# Nanobody substitutions against a Bacteroidota antibiotic biosynthesis monooxygenase

The target is an antibiotic biosynthesis monooxygenase from Bacteroidota.

Target sequence: MIVRLVKMTFRPEEVQRFQGLFERWKDKIIGSPGCLALELLHDVEDPCVFFTHSHWRSPADLEAYRVSDVFGNVWPVVKTLFSSPAEAWSTTSEHLLPERKSSTPHLPE

Starting nanobody, numbered sequentially along the chain: QWQLVESGGGLVQAGGSLRLSCTASGFLLRLYVVGWYRQTAGNEREWVAFIFRDGDTFYADSVKGRFTISRDNAKNTVYLQMNSLKPEDTAVYYCAALLPSSSSDLDITTYWGQGTPVTVSS

A model of the two together, with the target as the first chain:
């Protein structure tokens, strides 16, 4: 399994446009063969910085996506919105610890 | 040799309409994302509209509802229909074909046309 991170930095006026574009295309991306999970992360300090965090069954599935019509349609438009070049990492999970459960919210009476 | 040629620019009164055309030679436009951009003097080119390979479209807020991008695959041509034109739409308009780069999975290659000037008078 491959864990893929892509860091994207947008011009401020393009942030909302990118968010709208991701909403339109997210289902096509996760529908790609071998895509197991897809998450859009937003940096807590810089409002212009986002990451896609995705899980792929195999390196071959990730490569098939990168040459697919879905990627070829979406990526060129997304890249046009950047203020600086994107960066990407393809990793394998070395340790995964169980998620800690959050506290039960206080319910109103 | 790959070329993009824009046409249809000119002088038009505010509230008027123009239709820009972008015709490709040496390659098929339907295989690429195609965009229209515009540039005013002293500024960088700004994107206006994109047409995706599947025909879906994406517009800048400043032109949404007034401009329409479309494609005619038989003529290897992409159009920009510009309605309700305003003086602030005055610019040189460029057509671009956007390609993923073979040298990097994050890069794209952009092929530009020569541009067609549009002037909207008040």
């Amino acid at each position: 399994m491959i864990v893929r991170l892509v860091k994207m930095t947008f011009r401020p006026e393009e942030v909302q446009r990118f968010q709208g574009l991701f909403e339109r295309w997210k289902d096509k991306i996760i529908g790609s063969p071998g895509c197991l999970a897809l998450e859009l992360l937003h940096d807590v300090e810089d409002p212009c910085v986002f990451f896609t965090h995705s899980h792929w069954r195999s390196p071959a599935d990730l490569e098939a996506y990168r040459v697919s019509d879905v990627f070829g349609n979406v990526w060129p438009v997304v890249k046009t919105l950047f203020s600086s070049p994107a960066e990407a990492w393809s990793t394998t999970s070395e340790h995964l610890l169980p998620e800690r459960k959050s506290s039960t919210p206080h319910l109103p009476e | 040799q790959w070329q993009l040629v824009e046409s249809g620019g000119g002088l038009v009164q505010a509230g008027g309409s123009l239709r820009l055309s972008c015709t490709a030679s040496g390659f098929l436009l339907r295989l690429y994302v195609v965009g229209w951009y515009r540039q005013t003097a002293g500024n960088e080119r700004e994107w206006v509209a994109f047409i995706f390979r599947d025909g879906d479209t994406f517009y800048a807020d400043s032109v949404k509802g007034r401009f329409t991008i479309s494609r005619d695959n038989a003529k290897n041509t992409v159009y920009l229909q510009m309605n309700s034109l305003k003086p602030e739409d005055t610019a040189v308009y460029y057509c671009a074909a956007l390609l993923p780069s073979s040298s990097s999975d994050l890069d794209i290659t952009t092929y530009w046309g020569q541009g067609t000037p549009v002037t909207v008078s008040s």

All structures and binding changes here come from a prediction model and its scoring of the interface, not from lab measurements.

## Candidate 1: R53->E and L106->F

R53->E in CDR2 and L106->F in CDR3 are together expected to hurt badly. In the starting nanobody, R53 forms a salt bridge with target D69, while L106 lies against target W75, A86, E87 and A88. The model cannot place the variant reliably. Glutamate may repel D69, and the rigid phenyl ring may fit poorly, but the two effects cannot be separated. The start remains the working design.

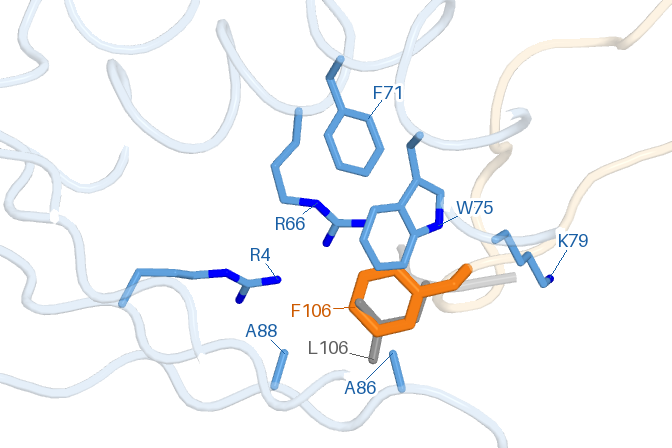
L106->F near target W75, A86 and A88, with the old side chain gray, the new one orange and target residues blue. Here and below, any dashes link polar atoms that lie close in one sampled model; the text counts only contacts that most of the models share.

## Candidate 2: F52->N and S104->N

With F52->N in CDR2 and S104->N in CDR3, the nanobody greatly underperforms in silico. F52 rests against target W25, N73 and V77, whereas S104 has no lasting contact. No dependable binding pose emerges, plausibly because a small polar amide cannot cover the largely hydrophobic surface under the ring.

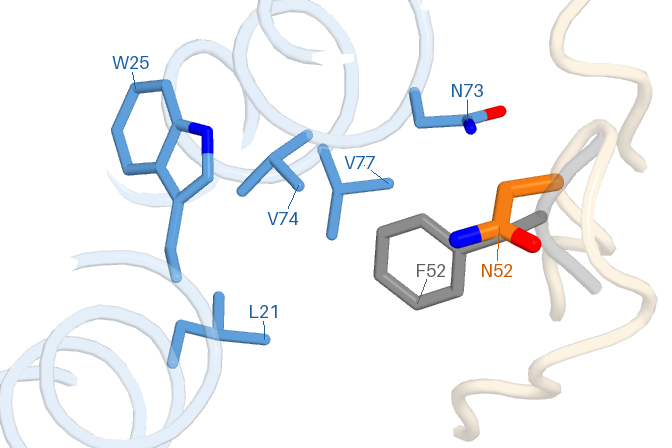
F52->N among target L21, W25, N73 and V77.

## Candidate 3: R53->H and L106->V

The pair R53->H and L106->V is superior by the score. H53 gives up the salt bridge to target D69 but keeps its packing and backbone hydrogen bond with target N73. The shorter V106 holds on to target W75 and A86 and loses E87 and A88. Binder P100 gains contact with target P76, although so many losses leave the improvement poorly explained. Both substitutions enter the working design.

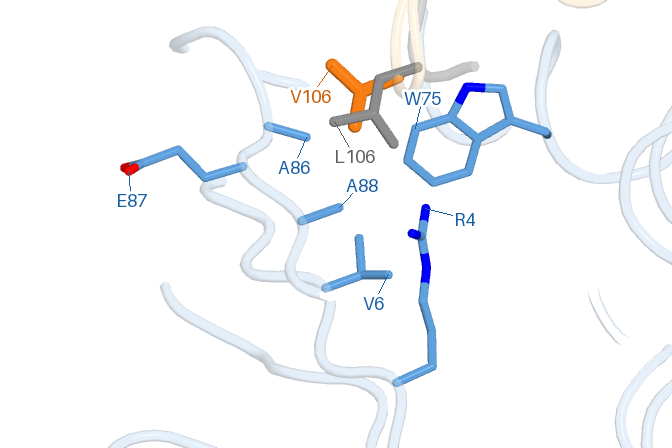
L106->V beside target W75, A86, E87 and A88.

## Candidate 4: H53->R and D54->N

Combining H53->R with its CDR2 neighbour D54->N is predicted to be very harmful. In the working design, H53 engages target N73 and D54 forms a salt bridge with target K28. Neutral asparagine cannot keep that charge pair, which may matter in this background, but the variant's placement is too uncertain to tell.

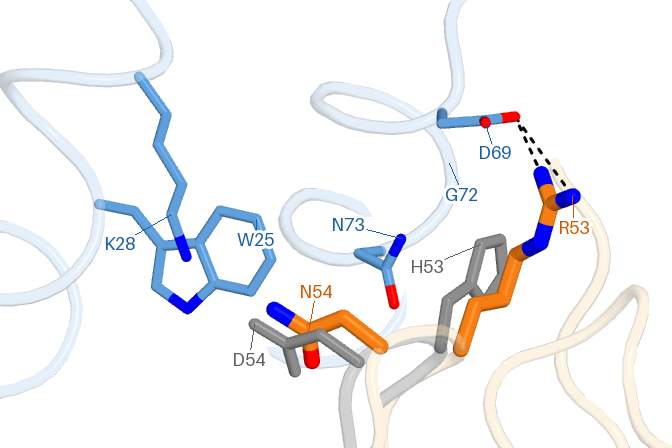
H53->R and D54->N near target K28, D69 and N73.

## Candidate 5: H53->R, D54->N and L99->E

This candidate joins H53->R and D54->N to L99->E in CDR3, and is far inferior to the working design by the score. L99 only grazes target P76, so it has little packing to lose. The bridge to target K28 is again impossible, and the added glutamate does not restore a credible pose.

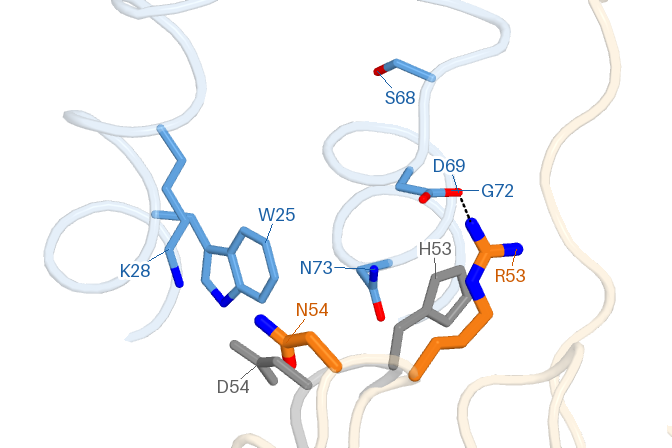
H53->R and D54->N with target W25, K28, S68, D69 and N73.

## Candidate 6: V33->Q and F52->P

V33->Q in CDR1, made alongside F52->P, is expected to hurt severely. V33 touches target N73, and F52 spans target L21, W25, N73 and V77. Proline removes the aromatic ring and constrains the backbone, while glutamine needs more room than valine. Either could explain why the model finds no convincing arrangement.

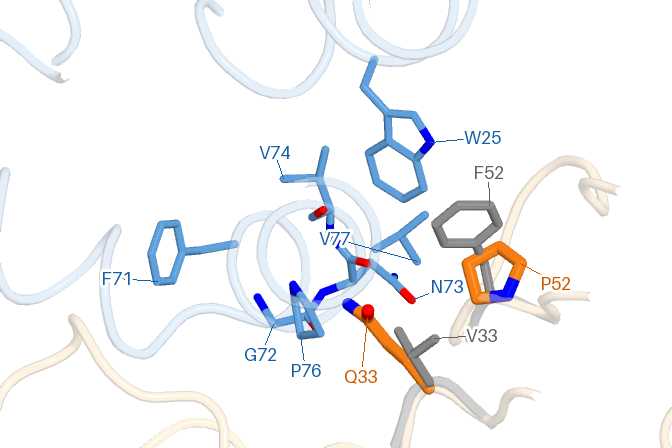
F52->P and V33->Q laid onto the earlier design's pose, near target W25, N73 and V77.

## Candidate 7: Y32->F and V106->L

A nanobody carrying Y32->F in CDR1 and V106->L outperforms the working design in silico. Leucine recovers contact with target E87 and A88 while keeping the backbone hydrogen bond to target W75, and binder D105 now leans on target R66. The longer aliphatic side chain may fill this patch better. Neither Y32 nor F32 contacts the target steadily, but removing the hydroxyl could act indirectly, so neither substitution earns sole credit. Both are carried forward, alongside H53.

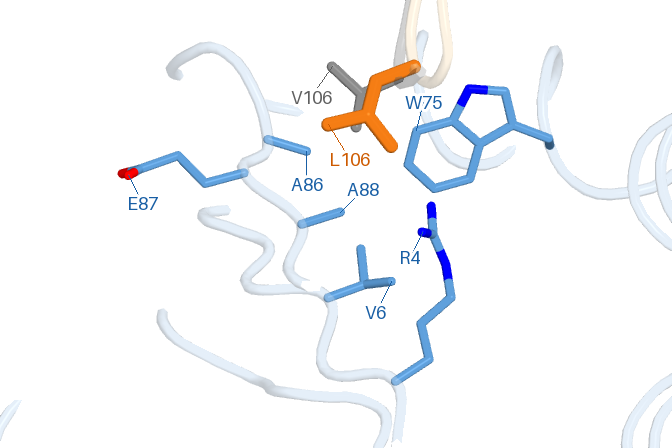
V106->L against target W75, A86, E87 and A88.

## Candidate 8: H53->N, T57->F and D107->Y

Together, H53->N, T57->F and D107->Y are predicted to be highly harmful. In CDR2, H53 packs and hydrogen-bonds with target N73, and T57 makes a backbone hydrogen bond to target R24. In CDR3, D107 just brushes target W75 and K79. Two new aromatic rings might crowd the interface, but without a trustworthy pose the cause stays open.

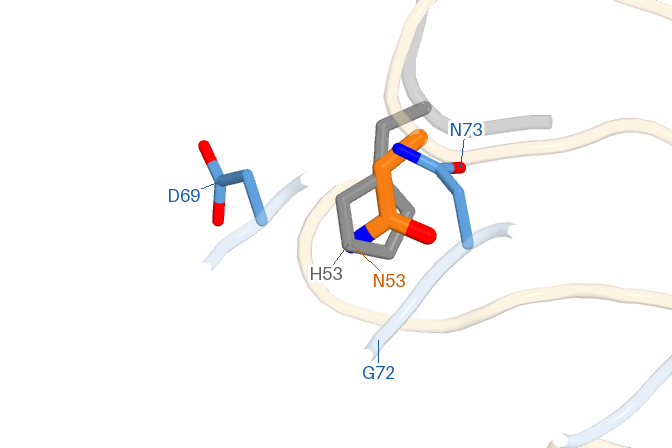
H53->N superimposed on the earlier design's pose, beside target D69, G72 and N73.

## Candidate 9: F52->Y and L106->V

By the score, F52->Y with L106->V is markedly inferior. Y52 retains target W25, N73 and V77 but trades L21 for R24. V106 keeps all of leucine's partners this time. Elsewhere, binder D56 gains packing with target R24, while binder W47 and D105 lose theirs with target E14 and R66, respectively. Since valine is tolerated in candidate 3, suspicion falls on the tyrosine hydroxyl in a mostly nonpolar site, though valine may contribute.

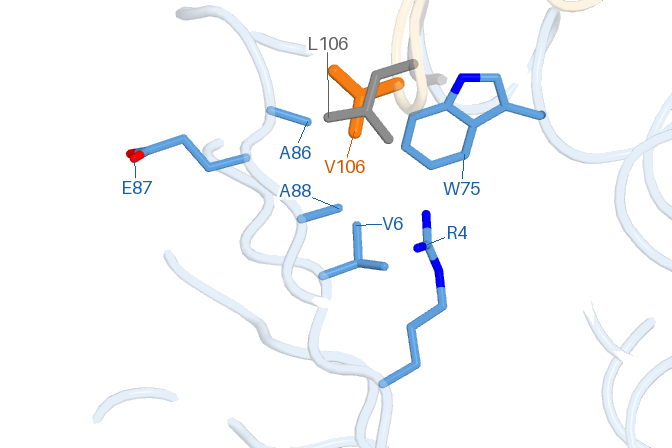
L106->V with target R4, V6, W75 and A86.

## Candidate 10: F52->L, S104->N and T109->I

The combination of F52->L, S104->N and T109->I underperforms by a wide margin in silico. L52 reaches only target N73, leaving L21, W25 and V77. In CDR3, N104 skims target R66, and position 109 has no steady partner before or after. Binder W47 also loses target E14, and H53 loses a hydrogen bond to target N73. New contacts from binder F58 to target R24 and binder D107 to target K79 do not compensate. Leucine is hydrophobic, but probably lacks the ring's breadth.

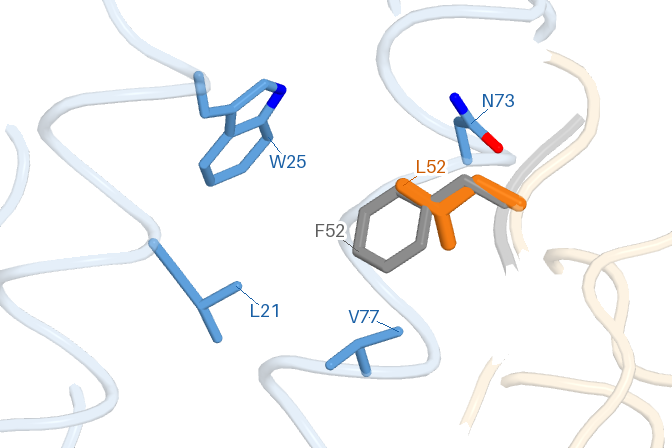
F52->L facing target L21, W25, N73 and V77.

## Candidate 11: P100->L and I108->L

Two CDR3 substitutions, P100->L and I108->L, are expected to hurt greatly. P100 sits against target F71, G72 and P76, and I108 against target P76 and K79. Both replacements are nonpolar, yet the complex can no longer be modelled with confidence. This suggests that shape matters, whether proline's hold on the loop or isoleucine's branching near the backbone.

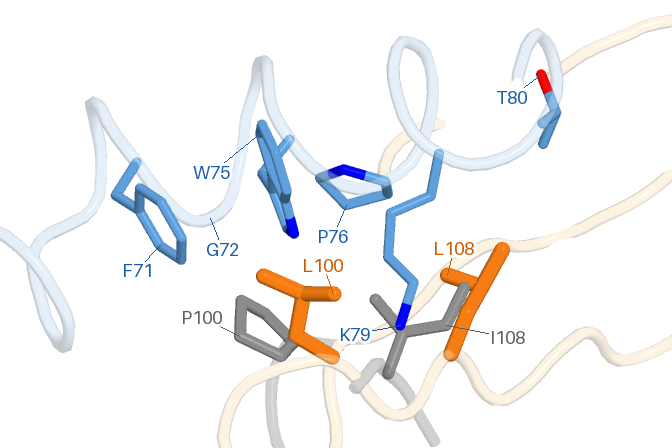
P100->L and I108->L around target F71, G72, P76 and K79.

## Candidate 12: H53->R, D54->N and L99->E

Applied to the current working design, H53->R, D54->N and L99->E are predicted to be helpful. R53 restores the salt bridge to target D69 and keeps the backbone hydrogen bond to target N73. N54 exchanges the bridge with target K28 for packing against target W25. E99, like the leucine before it, hardly meets target P76.

The same substitutions fare much worse in candidate 5, where the binder has Y32 and V106 in place of F32 and L106. Their effect therefore depends on the background, perhaps because a better-seated CDR3 lets CDR2 change partners. All three join the working design.

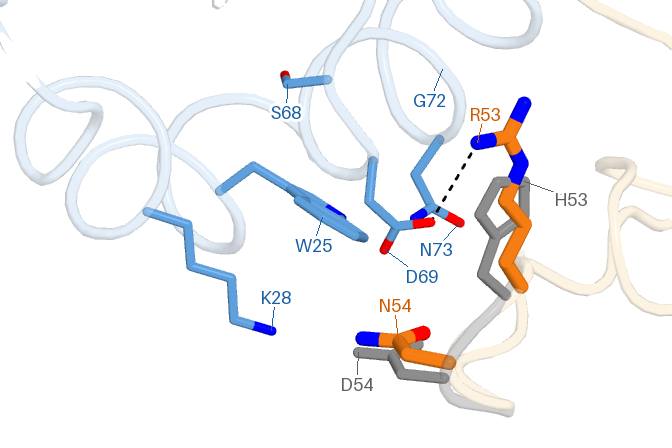
H53->R and D54->N alongside target W25, K28, D69 and N73.

## Candidate 13: R53->K and T57->E

R53->K plus T57->E is predicted to be harmless, with no clear gain. Lysine preserves the salt bridge to target D69 and the contacts with target N73, so it seems able to stand in for arginine. E57 keeps the hydrogen bond to target R24, as is reasonable for a bond made through the backbone. The working design retains R53 and T57.

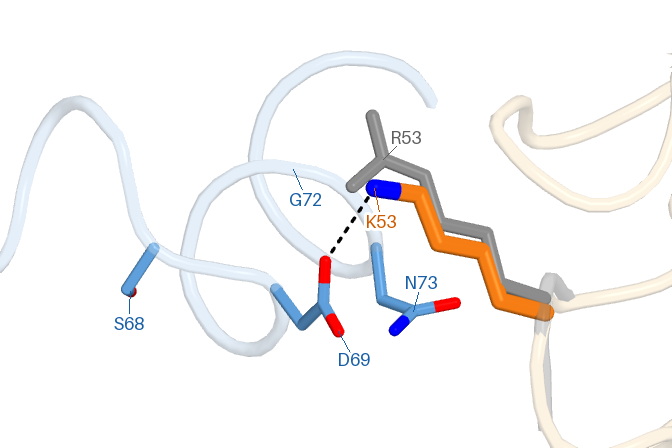
R53->K next to target S68, D69, G72 and N73.

## Candidate 14: F52->W and Y59->F

The aromatic swaps F52->W and Y59->F, both in CDR2, give a candidate that is far inferior by the score. W52 keeps all of phenylalanine's partners, adds target R24 and hydrogen-bonds to the backbone of target N73. Position 59 goes from a faint touch to a backbone hydrogen bond with target R17. However, binder N54, T57 and F58 lose their respective contacts with target W25, R24 and L81. The larger indole may gain its contacts by displacing the rest of the loop.

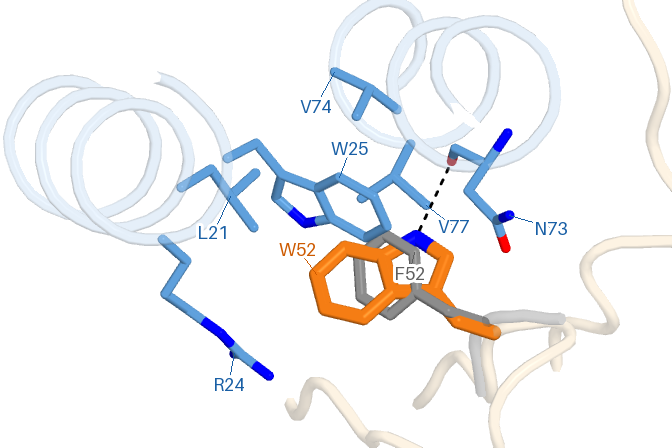
F52->W amid target L21, R24, W25, N73 and V77.

## Candidate 15: F50->L and I108->Y

Introducing F50->L in CDR2 with I108->Y is expected to hurt substantially. F50 covers target V77 and T80, close to where I108 meets target P76 and K79. The variant has no well-defined pose. Leucine may leave a gap on this helical surface, or tyrosine may overfill its place.

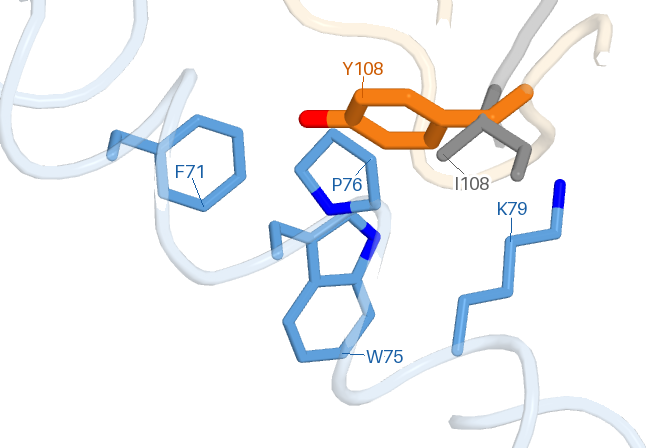
I108->Y near target F71, W75, P76 and K79.

## Candidate 16: P100->Q and L106->D

In silico, P100->Q with L106->D underperforms heavily. P100 normally lies on target F71, G72 and P76, and L106 on target W75 and A86 to A88. The model cannot settle on a placement for the variant. Burying polar groups on these surfaces is probably costly, especially an aspartate close to target E87.

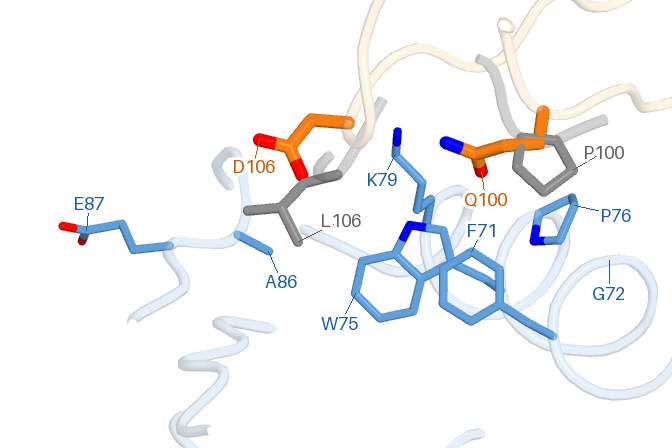
L106->D and P100->Q with target F71, W75, P76 and E87.

## Candidate 17: F52->M, R53->N and L98->Y

The trio F52->M, R53->N and L98->Y is predicted to be strongly harmful. It removes the ring beside target W25 and the charge facing target D69, and enlarges a CDR3 residue that rests on target P76. Any of these could contribute, and the modelled complex is too doubtful to distinguish them.

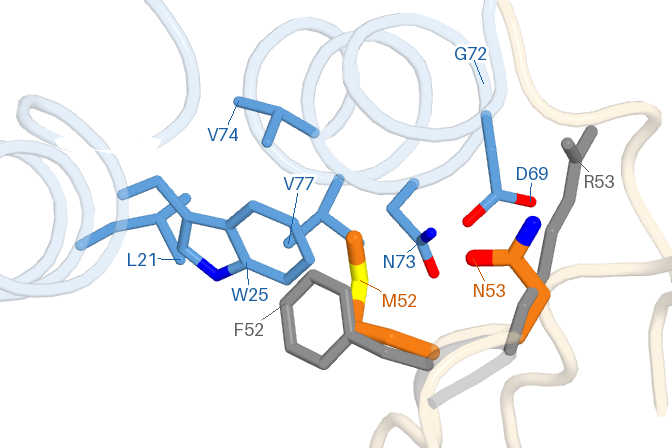
F52->M and R53->N overlaid on the earlier design's pose, near target W25, D69 and N73.

## Candidate 18: F52->L, P100->S and I108->P

F52->L, P100->S and I108->P together are greatly inferior by the score. They alter the packing against target W25 and V77 as well as two contacts with target P76, and no reliable pose remains. Removing one proline and adding another may also reshape CDR3. The working design is unchanged.

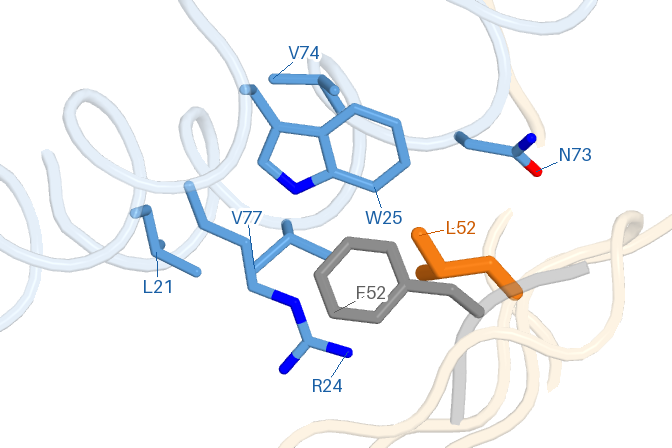
F52->L beside target L21, R24, W25 and V77.

## The resulting design: Y32->F, D54->N and L99->E

Candidate 12 is the best of the series. It far outperforms the start in silico, and its interface is predicted with confidence. Because positions 53 and 106 return to their starting residues, its net substitutions are Y32->F, D54->N and L99->E. Only N54 has a firm target contact among these, so direct contacts explain the gain only in part.

Final sequence: QWQLVESGGGLVQAGGSLRLSCTASGFLLRLFVVGWYRQTAGNEREWVAFIFRNGDTFYADSVKGRFTISRDNAKNTVYLQMNSLKPEDTAVYYCAALEPSSSSDLDITTYWGQGTPVTVSS

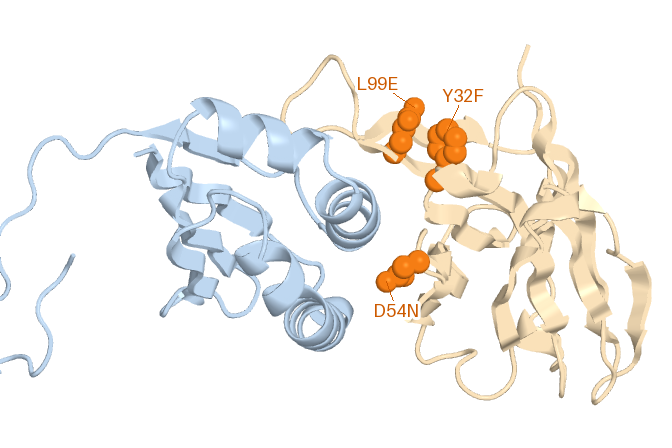
The whole final complex, with the target pale blue, the binder pale orange and side chains that differ from the start as orange spheres.

## What this target wants from a binder

The predictions favor closely fitted nonpolar side chains on the target's helices. Phenylalanine at binder position 52, over target L21, W25, N73 and V77, is the clearest preference. Every candidate replacing it fares far worse, although each also changes something else. Binder F50, F58 and framework W47 extend this surface across target V77, T80 and L81.

In CDR3, the predictions favor L98, P100 and I108 around target P76, and an aliphatic residue at 106 against target W75 and A86. Leucine appears in the best design, and valine is tolerated in one background.

Complementary charges surround this packing in the model. Arginine or lysine at binder position 53 pairs with target D69, though histidine can serve without that bridge. Binder D61 pairs with target R17, D105 with target R4 and R66, and D107 with target K79.

The modelled results argue against resizing the ring at 52, placing acids at 53 or 106, and disturbing P100 or I108, with the caution that all were tested in combinations. They also argue against assuming that substitutions transfer between backgrounds: R53, N54 and E99 are favored alongside F32 and L106, but strongly disfavored alongside Y32 and V106.